Designing a helical minibinder against hemerythrin

How can a small protein grip a surface where oily and charged groups lie side by side? This site on a gammaproteobacterial hemerythrin combines a proline-rich loop, hydrophobic helical patches, and a stretch of glutamates and arginine. Covering nonpolar surface is usually favorable, but covering a charge costs energy unless a partner replaces the water it loses.

The target sequence: MSALTWPLPPGTNAEEAQMAQNAPTPREPHPPRLLRHEDLPRVALAEMNAVHEDEIDMLNELLVLLPQTGTYAEARHALDHRLQALLEHLRTHFSSEEELMRRYGFPVYPIHKGEHDRVRAELEQIIADWQTDGDLSALRHYLYEVFPAWMFQHIASMDRVTALFLAEATQSRG

The starting binder, 80 residues in three helices: SKGAKKKMLETILEKAKKDPDLLELMQDALESMASYHKEVISLVENGKGPEVYVERYDLYKQFLEETQEVLKLIEEFINQ

Predicted complex (target, then binder):
Amino acid sequence: MSALTWPLPPGTNAEEAQMAQNAPTPREPHPPRLLRHEDLPRVALAEMNAVHEDEIDMLNELLVLLPQTGTYAEARHALDHRLQALLEHLRTHFSSEEELMRRYGFPVYPIHKGEHDRVRAELEQIIADWQTDGDLSALRHYLYEVFPAWMFQHIASMDRVTALFLAEATQSRG
Amino acid sequence: SKGAKKKMLETILEKAKKDPDLLELMQDALESMASYHKEVISLVENGKGPEVYVERYDLYKQFLEETQEVLKLIEEFINQ
């Protein structure tokens, strides 16, 4: 399974079904299934796991709004608001992790921060292009496939080892 | 920059002495991240990547090279 195309679990919640019943025929082809908290990789720090759950919730709100954006003006306004909220969440989350890594001397901090800087800049660019050009197809592709693929990969790899390091460093395991 | 990479290795060594499993997890994480970047680079080179990856192709290659340099330093330490 590549990082860009992993399968979403089957299952449709009641809100997803209600959205399908209430929306006019959408112009976009196939919205993805929502992401599930139980599919998130878990790391050694509970506060990081909670932040990752928040990211899933924010992303799912966007996934619900994207099929409606070409049809309803209210959906466009809500989408723009949620995009900025996701970006601010990432800025805050990345800065907090990076401060802890610096404080406790995480050995590969520059590599982990570099990943954060790359993704933040990508999301900034995707949002800016959407606001300038209105290219809904590019925005959908990024939010449906690119960002979730990165998020799960990053949590399972760099976040996992960082959380273990921080958990051990705060215990003074000497 | 060779001095900075050596200092990074010395930091890894100091932490690894206290928790050998941590060194293995760092290697695994770096290898997983390298694999992800290789996949993105392959998509772009085959004309399949989203535009945001195409625009940032050189950056992805730079990150892969930096990650592989750190992995090489860790391997050299293990084999001393």

All structures and outcomes here come from computation, and none has been measured in an experiment. Each round mutates the template, meaning the best design so far, and is compared with it. Mutations are always in the binder.

Round 1. Problem: What happens with glutamate in place of Phe63, in the binder's third helix? Solution: The mutation is predicted to be deleterious. The phenylalanine lies against target Gly114, whereas the glutamate only grazes Pro110 and Gly114, and the binder adopts a different pose. Glycine leaves a helix backbone exposed, which a flat ring probably covers better than a carboxylate can. The template is unchanged.

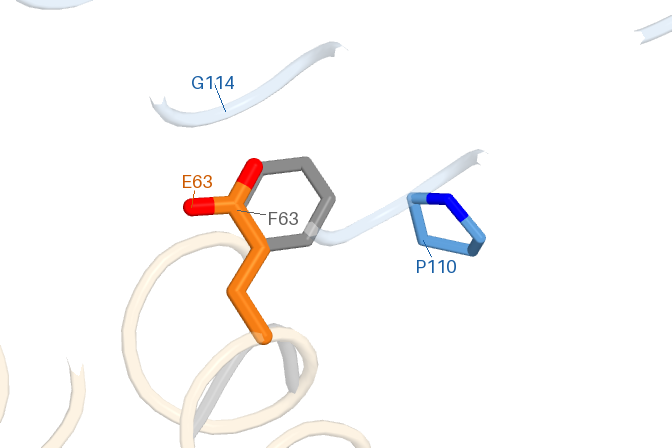
Glutamate in place of Phe63 near target Pro110 and Gly114, with the old side chain gray, the new one orange and target residues blue. In every panel, a dashed line is a polar contact in that particular model; the text counts only contacts that most of the models share.

Round 2. Problem: How does the second helix respond to lysine in place of Leu30? Solution: The prediction is strongly deleterious. Leu30 rests on target Ile111, and with lysine the binder can no longer be placed reliably. A likely cause is the cost of bringing a charge into a hydrophobic contact. Leucine stays.

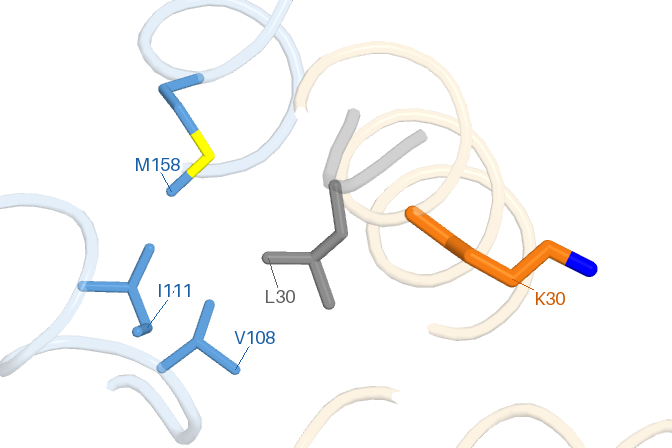
Lysine in place of Leu30, overlaid on the template's pose near target Val108, Ile111 and Met158.

Round 3. Problem: What follows from arginine in place of Glu39, late in the second helix? Solution: This charge reversal is predicted to be neutral. Glu39 touches and hydrogen-bonds to target Ser2, while arginine finds no lasting partner. That bond to the end of the target chain apparently matters little, and the template stands.

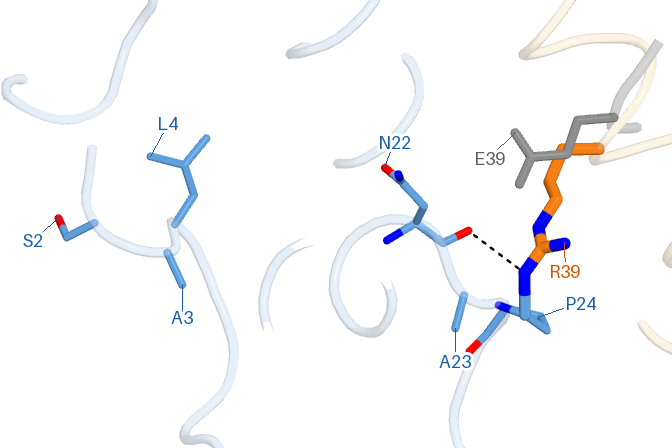
Arginine in place of Glu39, with target Ser2, Ala3, Leu4 and Asn22 to Pro24.

Round 4. Problem: What is the effect of leucine in place of Met33, midway along the second helix? Solution: It is predicted to be beneficial. Methionine reaches target Ile111, Glu115 and Met158. Leucine keeps only Glu115 in this model, while binder Leu59 gains contact with target Arg118. The contacts do not clearly explain the gain, though leucine has less flexibility to lose on binding. This variant becomes the template.

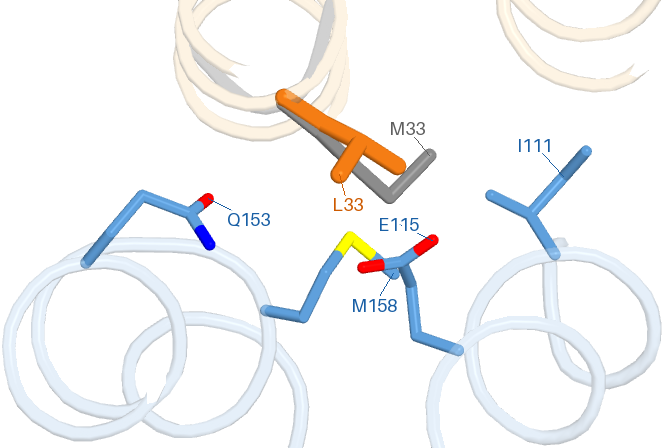
Leucine in place of Met33, with target Ile111, Glu115, Gln153 and Met158.

Round 5. Problem: Does it matter if the first helix has leucine in place of Ile12? Solution: Yes, the swap is predicted to be beneficial. The side chain trades target Val108 for Gly105 and Pro107. Binder Lys5, Met8 and Leu9 pick up target Pro110, Tyr109 and Val108, respectively, as Met8 leaves Val108 and binder Thr11 and Lys15 leave Pro107. Leucine branches farther from the backbone, which may seat the helix better along this loop. Leu12 is carried forward.

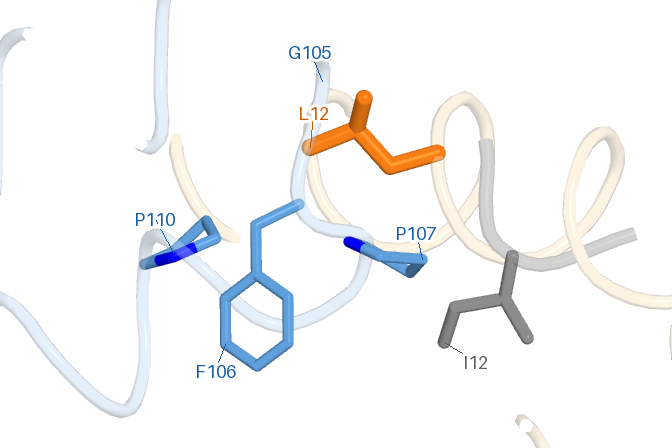
Leucine in place of Ile12, with target Gly105, Phe106, Pro107 and Pro110.

Round 6. Problem: What comes of arginine in place of Leu25, early in the second helix? Solution: A strongly deleterious effect is predicted. Leucine meets target Leu164, whereas arginine lies against Glu168 and forms a salt bridge with it, in a different binder pose. An exposed ion pair seems a poor exchange for the hydrophobic contact. The template keeps Leu25.

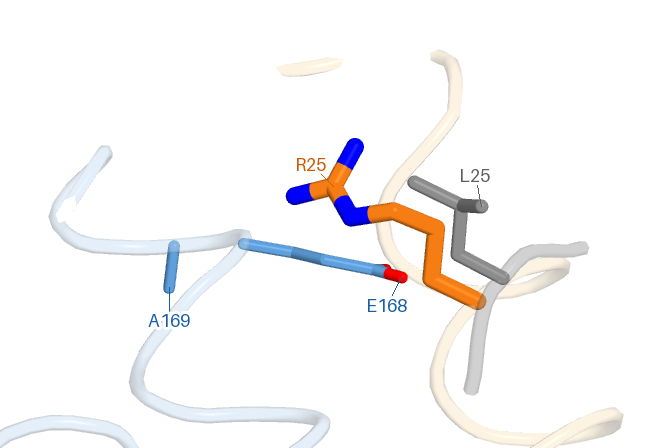
Arginine in place of Leu25, with target Glu168 and Ala169.

Round 7. Problem: How does the binder fare with glutamine in place of Glu39, phenylalanine in place of Arg56, glutamate in place of Phe63 and alanine in place of Val70? Solution: Together they are predicted to be beneficial. Position 39 has no persistent contact before or after. Phe56 keeps the arginine's contact with target Glu122 and adds Ala121. Glu63 gives up target Gly114 but stays against Arg118, now with a salt bridge, despite the like charge of target Glu115 nearby. Ala70 only brushes target Ile111, which valine covered. No single mutation can be credited. Glu63 was deleterious alone in round 1, so either its surroundings now suit it or the other mutations outweigh its cost. All four enter the template.

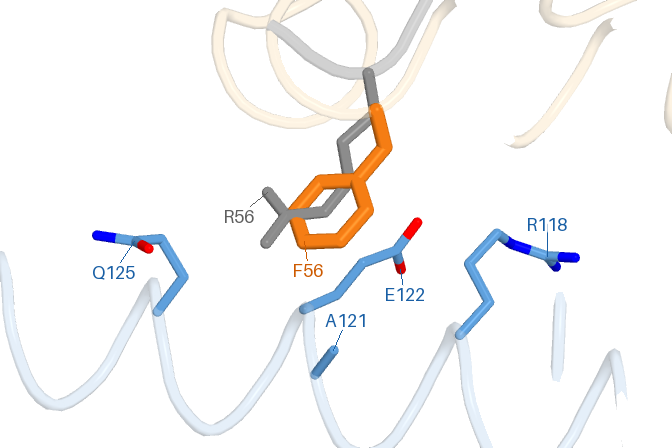
Phenylalanine in place of Arg56, with target Arg118, Ala121, Glu122 and Gln125.

Round 8. Problem: What does valine in place of Tyr60 do in the third helix? Solution: The predicted effect is neutral. Tyrosine hydrogen-bonds to target Arg118 and Glu122, and valine loses those bonds while still leaning on Arg118. Binder Val52 also loses target Ile126. The bonds may be worth little more than the bonds to water they replace. Tyr60 remains.

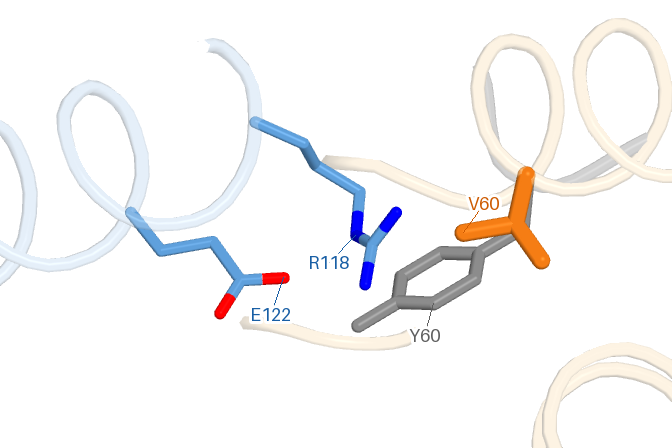
Valine in place of Tyr60, with target Arg118 and Glu122.

Round 9. Problem: And what of glutamine in place of Tyr60? Solution: This too is predicted to be neutral. Glutamine sits against target Arg118 without tyrosine's hydrogen bonds, and binder Val52 again lets go of target Ile126. Since aromatic, aliphatic and polar side chains fare alike, the position appears tolerant. The template is retained.

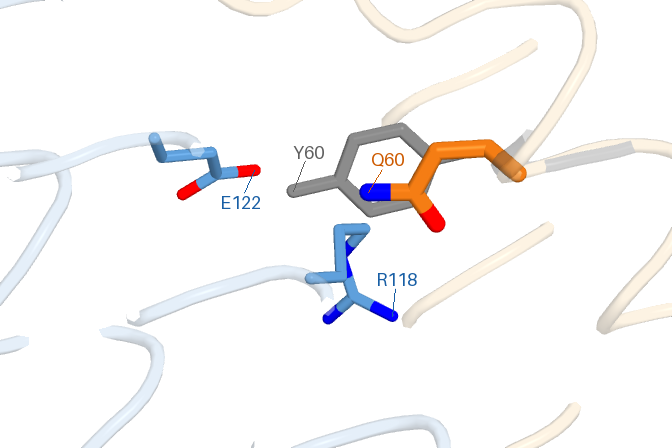
Glutamine in place of Tyr60, with target Arg118 and Glu122.

Round 10. Problem: What results from alanine in place of Leu25, aspartate in place of Leu30, lysine in place of Tyr36 and phenylalanine in place of Leu59? Solution: The combination is predicted to be strongly deleterious. In the template, Leu25 meets target Leu164, Leu30 meets Ile111 and Met158, Tyr36 meets Trp150 and Gln153, and Leu59 meets Arg118. The variant has no dependable pose to compare. Stripping nonpolar surface from the second helix is a plausible cause, consistent with rounds 2 and 6, but the blame cannot be divided. None is kept.

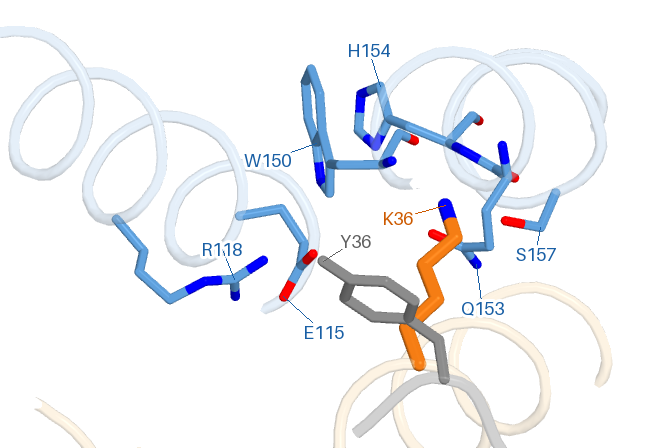
Lysine in place of Tyr36, overlaid on the template's pose near target Glu115, Arg118, Trp150, Gln153, His154 and Ser157.

Round 11. Problem: What about isoleucine in place of Lys5, isoleucine in place of Leu30, histidine in place of Phe56 and glutamine in place of Leu59? Solution: This set comes out as strongly deleterious in the prediction. The binder shifts, and Ile5 skims target Val108 where lysine lay on Pro110. Position 30 loses target Ile111 and Met158, position 56 loses Ala121 and Glu122, and position 59 moves from Arg118 to Ile111. Binder Met8 and Leu9 lose loop contacts, though Met8 finds target Phe106 and binder Leu22 finds Leu164. Losses across all three helices probably add up, with no single cause isolated. The template holds.

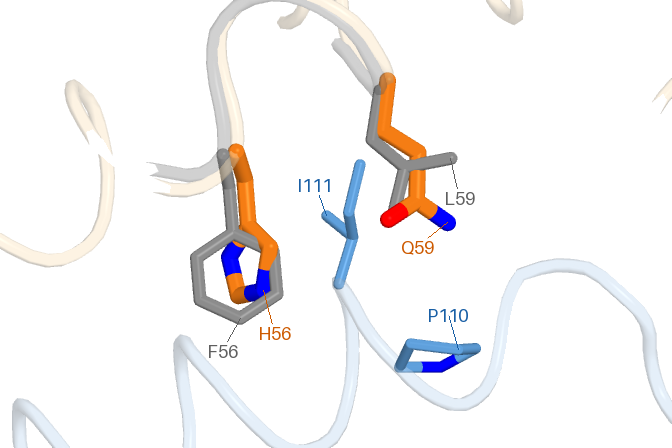
Histidine in place of Phe56 and glutamine in place of Leu59, with target Pro110 and Ile111.

Round 12. Problem: Where do valine in place of Ala16, methionine in place of Leu25, phenylalanine in place of Leu30 and glutamate in place of Leu33 lead? Solution: They are predicted to be deleterious as a group. Val16 keeps target Pro107, Met25 adds Val161 to Leu164, and Phe30 adds Val108 to Ile111 and Met158. Glu33 hydrogen-bonds to target Gln153 and, like Leu33 in this template, touches Glu115 and Met158. Binder Leu9 trades target Val108 and Ile111 for Pro107, which binder Leu22 loses. Repulsion between Glu33 and target Glu115 may contribute, as may crowding by the larger side chains. The variant is set aside.

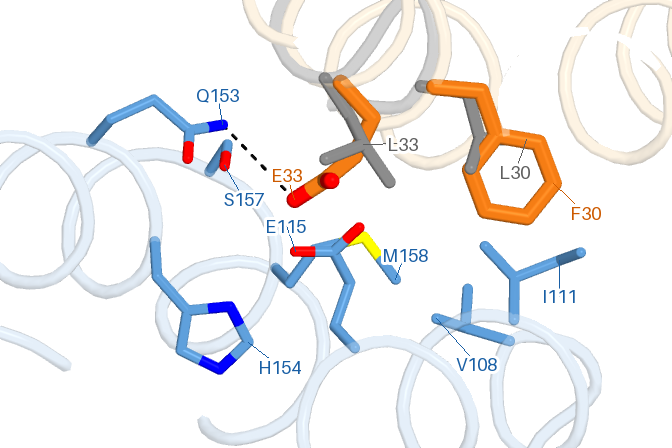
Glutamate in place of Leu33 and phenylalanine in place of Leu30, with target residues including Val108, Ile111, Glu115, Gln153 and Met158.

Round 13. Problem: What changes with methionine in place of Glu66, in the third helix? Solution: The outcome is predicted to be neutral. Methionine settles against target Ile111, which glutamate hardly reaches. Binder Leu13 gains target Val108, while binder Lys5 loses Pro110. These changes may cancel, and Glu66 stays.

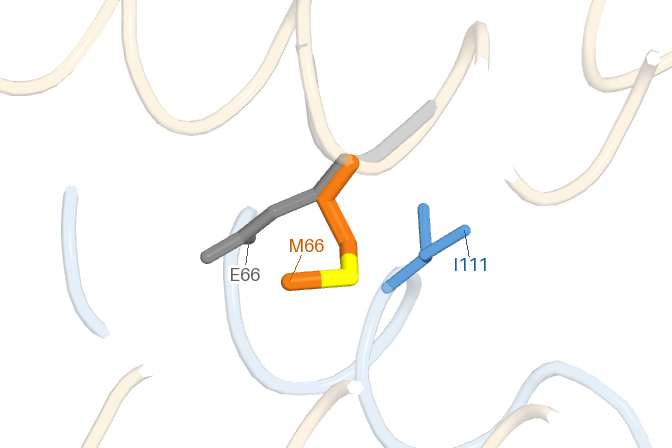
Methionine in place of Glu66, with target Ile111.

Round 14. Problem: How does tryptophan in place of Tyr53 fare at the start of the third helix? Solution: The prediction is neutral. Both rings rest on target Val146, and tryptophan adds a hydrogen bond to Glu122. Binder Val52 moves from target Glu122 to Gln125, and binder Tyr60 closes against Glu122. As at position 60, hydrogen bonding to this glutamate seems to buy little. The template keeps Tyr53.

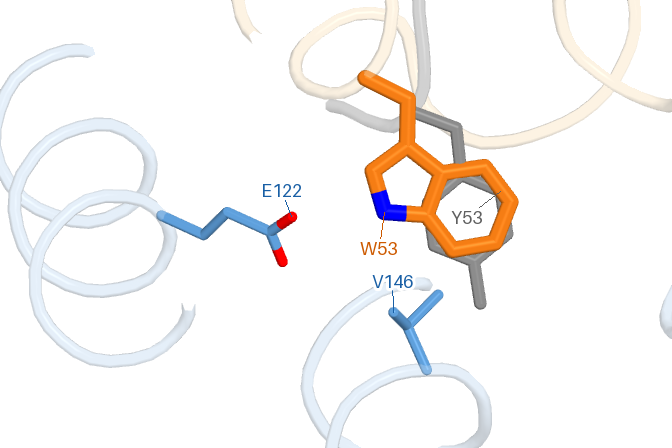
Tryptophan in place of Tyr53, with target Glu122 and Val146.

Round 15. Problem: What happens in the present template with isoleucine in place of Leu12? Solution: The reversion is predicted to be deleterious. Isoleucine keeps target Pro107 and adds Pro110, but binder Met8 loses Tyr109 and binder Leu30 loses Met158. Together with round 5, this suggests that the shape at position 12 governs how well its neighbors fit. Leucine is retained.

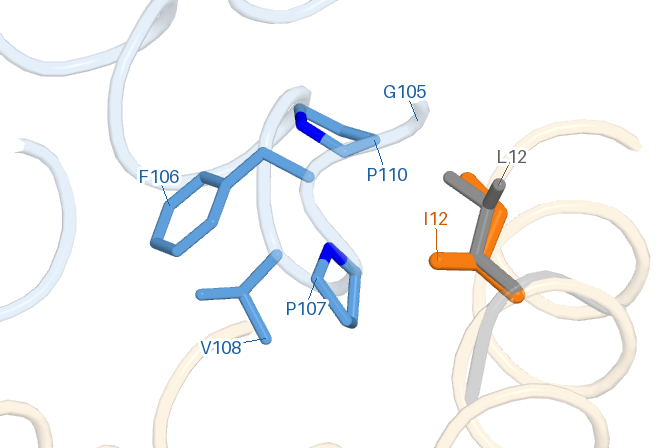
Isoleucine in place of Leu12, with target Gly105 to Val108 and Pro110.

The best design overall is the template from round 7, carrying Leu12, Leu33, Gln39, Phe56, Glu63 and Ala70. It is predicted to be far better than the start, and its interface is modelled with confidence.

Its sequence: SKGAKKKMLETLLEKAKKDPDLLELMQDALESLASYHKQVISLVENGKGPEVYVEFYDLYKQELEETQEALKLIEEFINQ

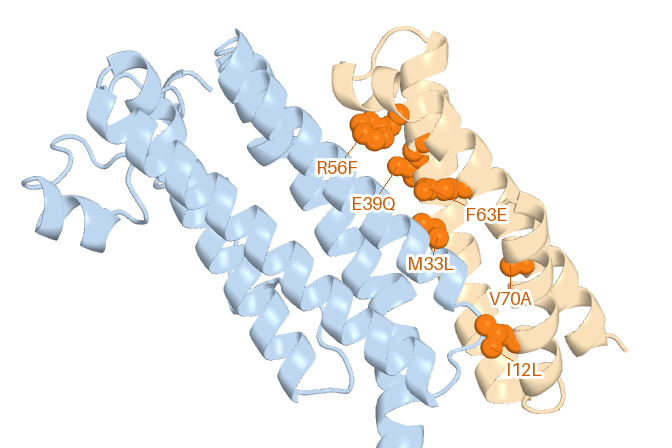
The final complex, with the target pale blue, the binder pale orange and side chains that differ from the start as orange spheres.

What does this target want? The predictions favor a largely nonpolar face on the binder's first two helices. Met8, Leu9 and Leu12 follow the target surface from Pro107 to Ile111, with leucine preferred to isoleucine at 12. Leu25 covers target Leu164, Leu30 covers Ile111 and Met158, and leucine is preferred to methionine at 33, beside Glu115 and Met158. Binder Tyr36 rests on target Trp150, though it is never tested alone.

Along the third helix, the favored design sets Phe56 against target Ala121 and Glu122 and pairs Glu63 with target Arg118, choices supported only as part of a group. Positions 39, 53, 60 and 66 accept the alternatives tried. The predictions argue against positive charge at 25 or 30 and, less directly, against an acid at 30 or 33. They give no reason to trade a hydrophobic contact for an exposed salt bridge or to pursue extra hydrogen bonds to target Glu122.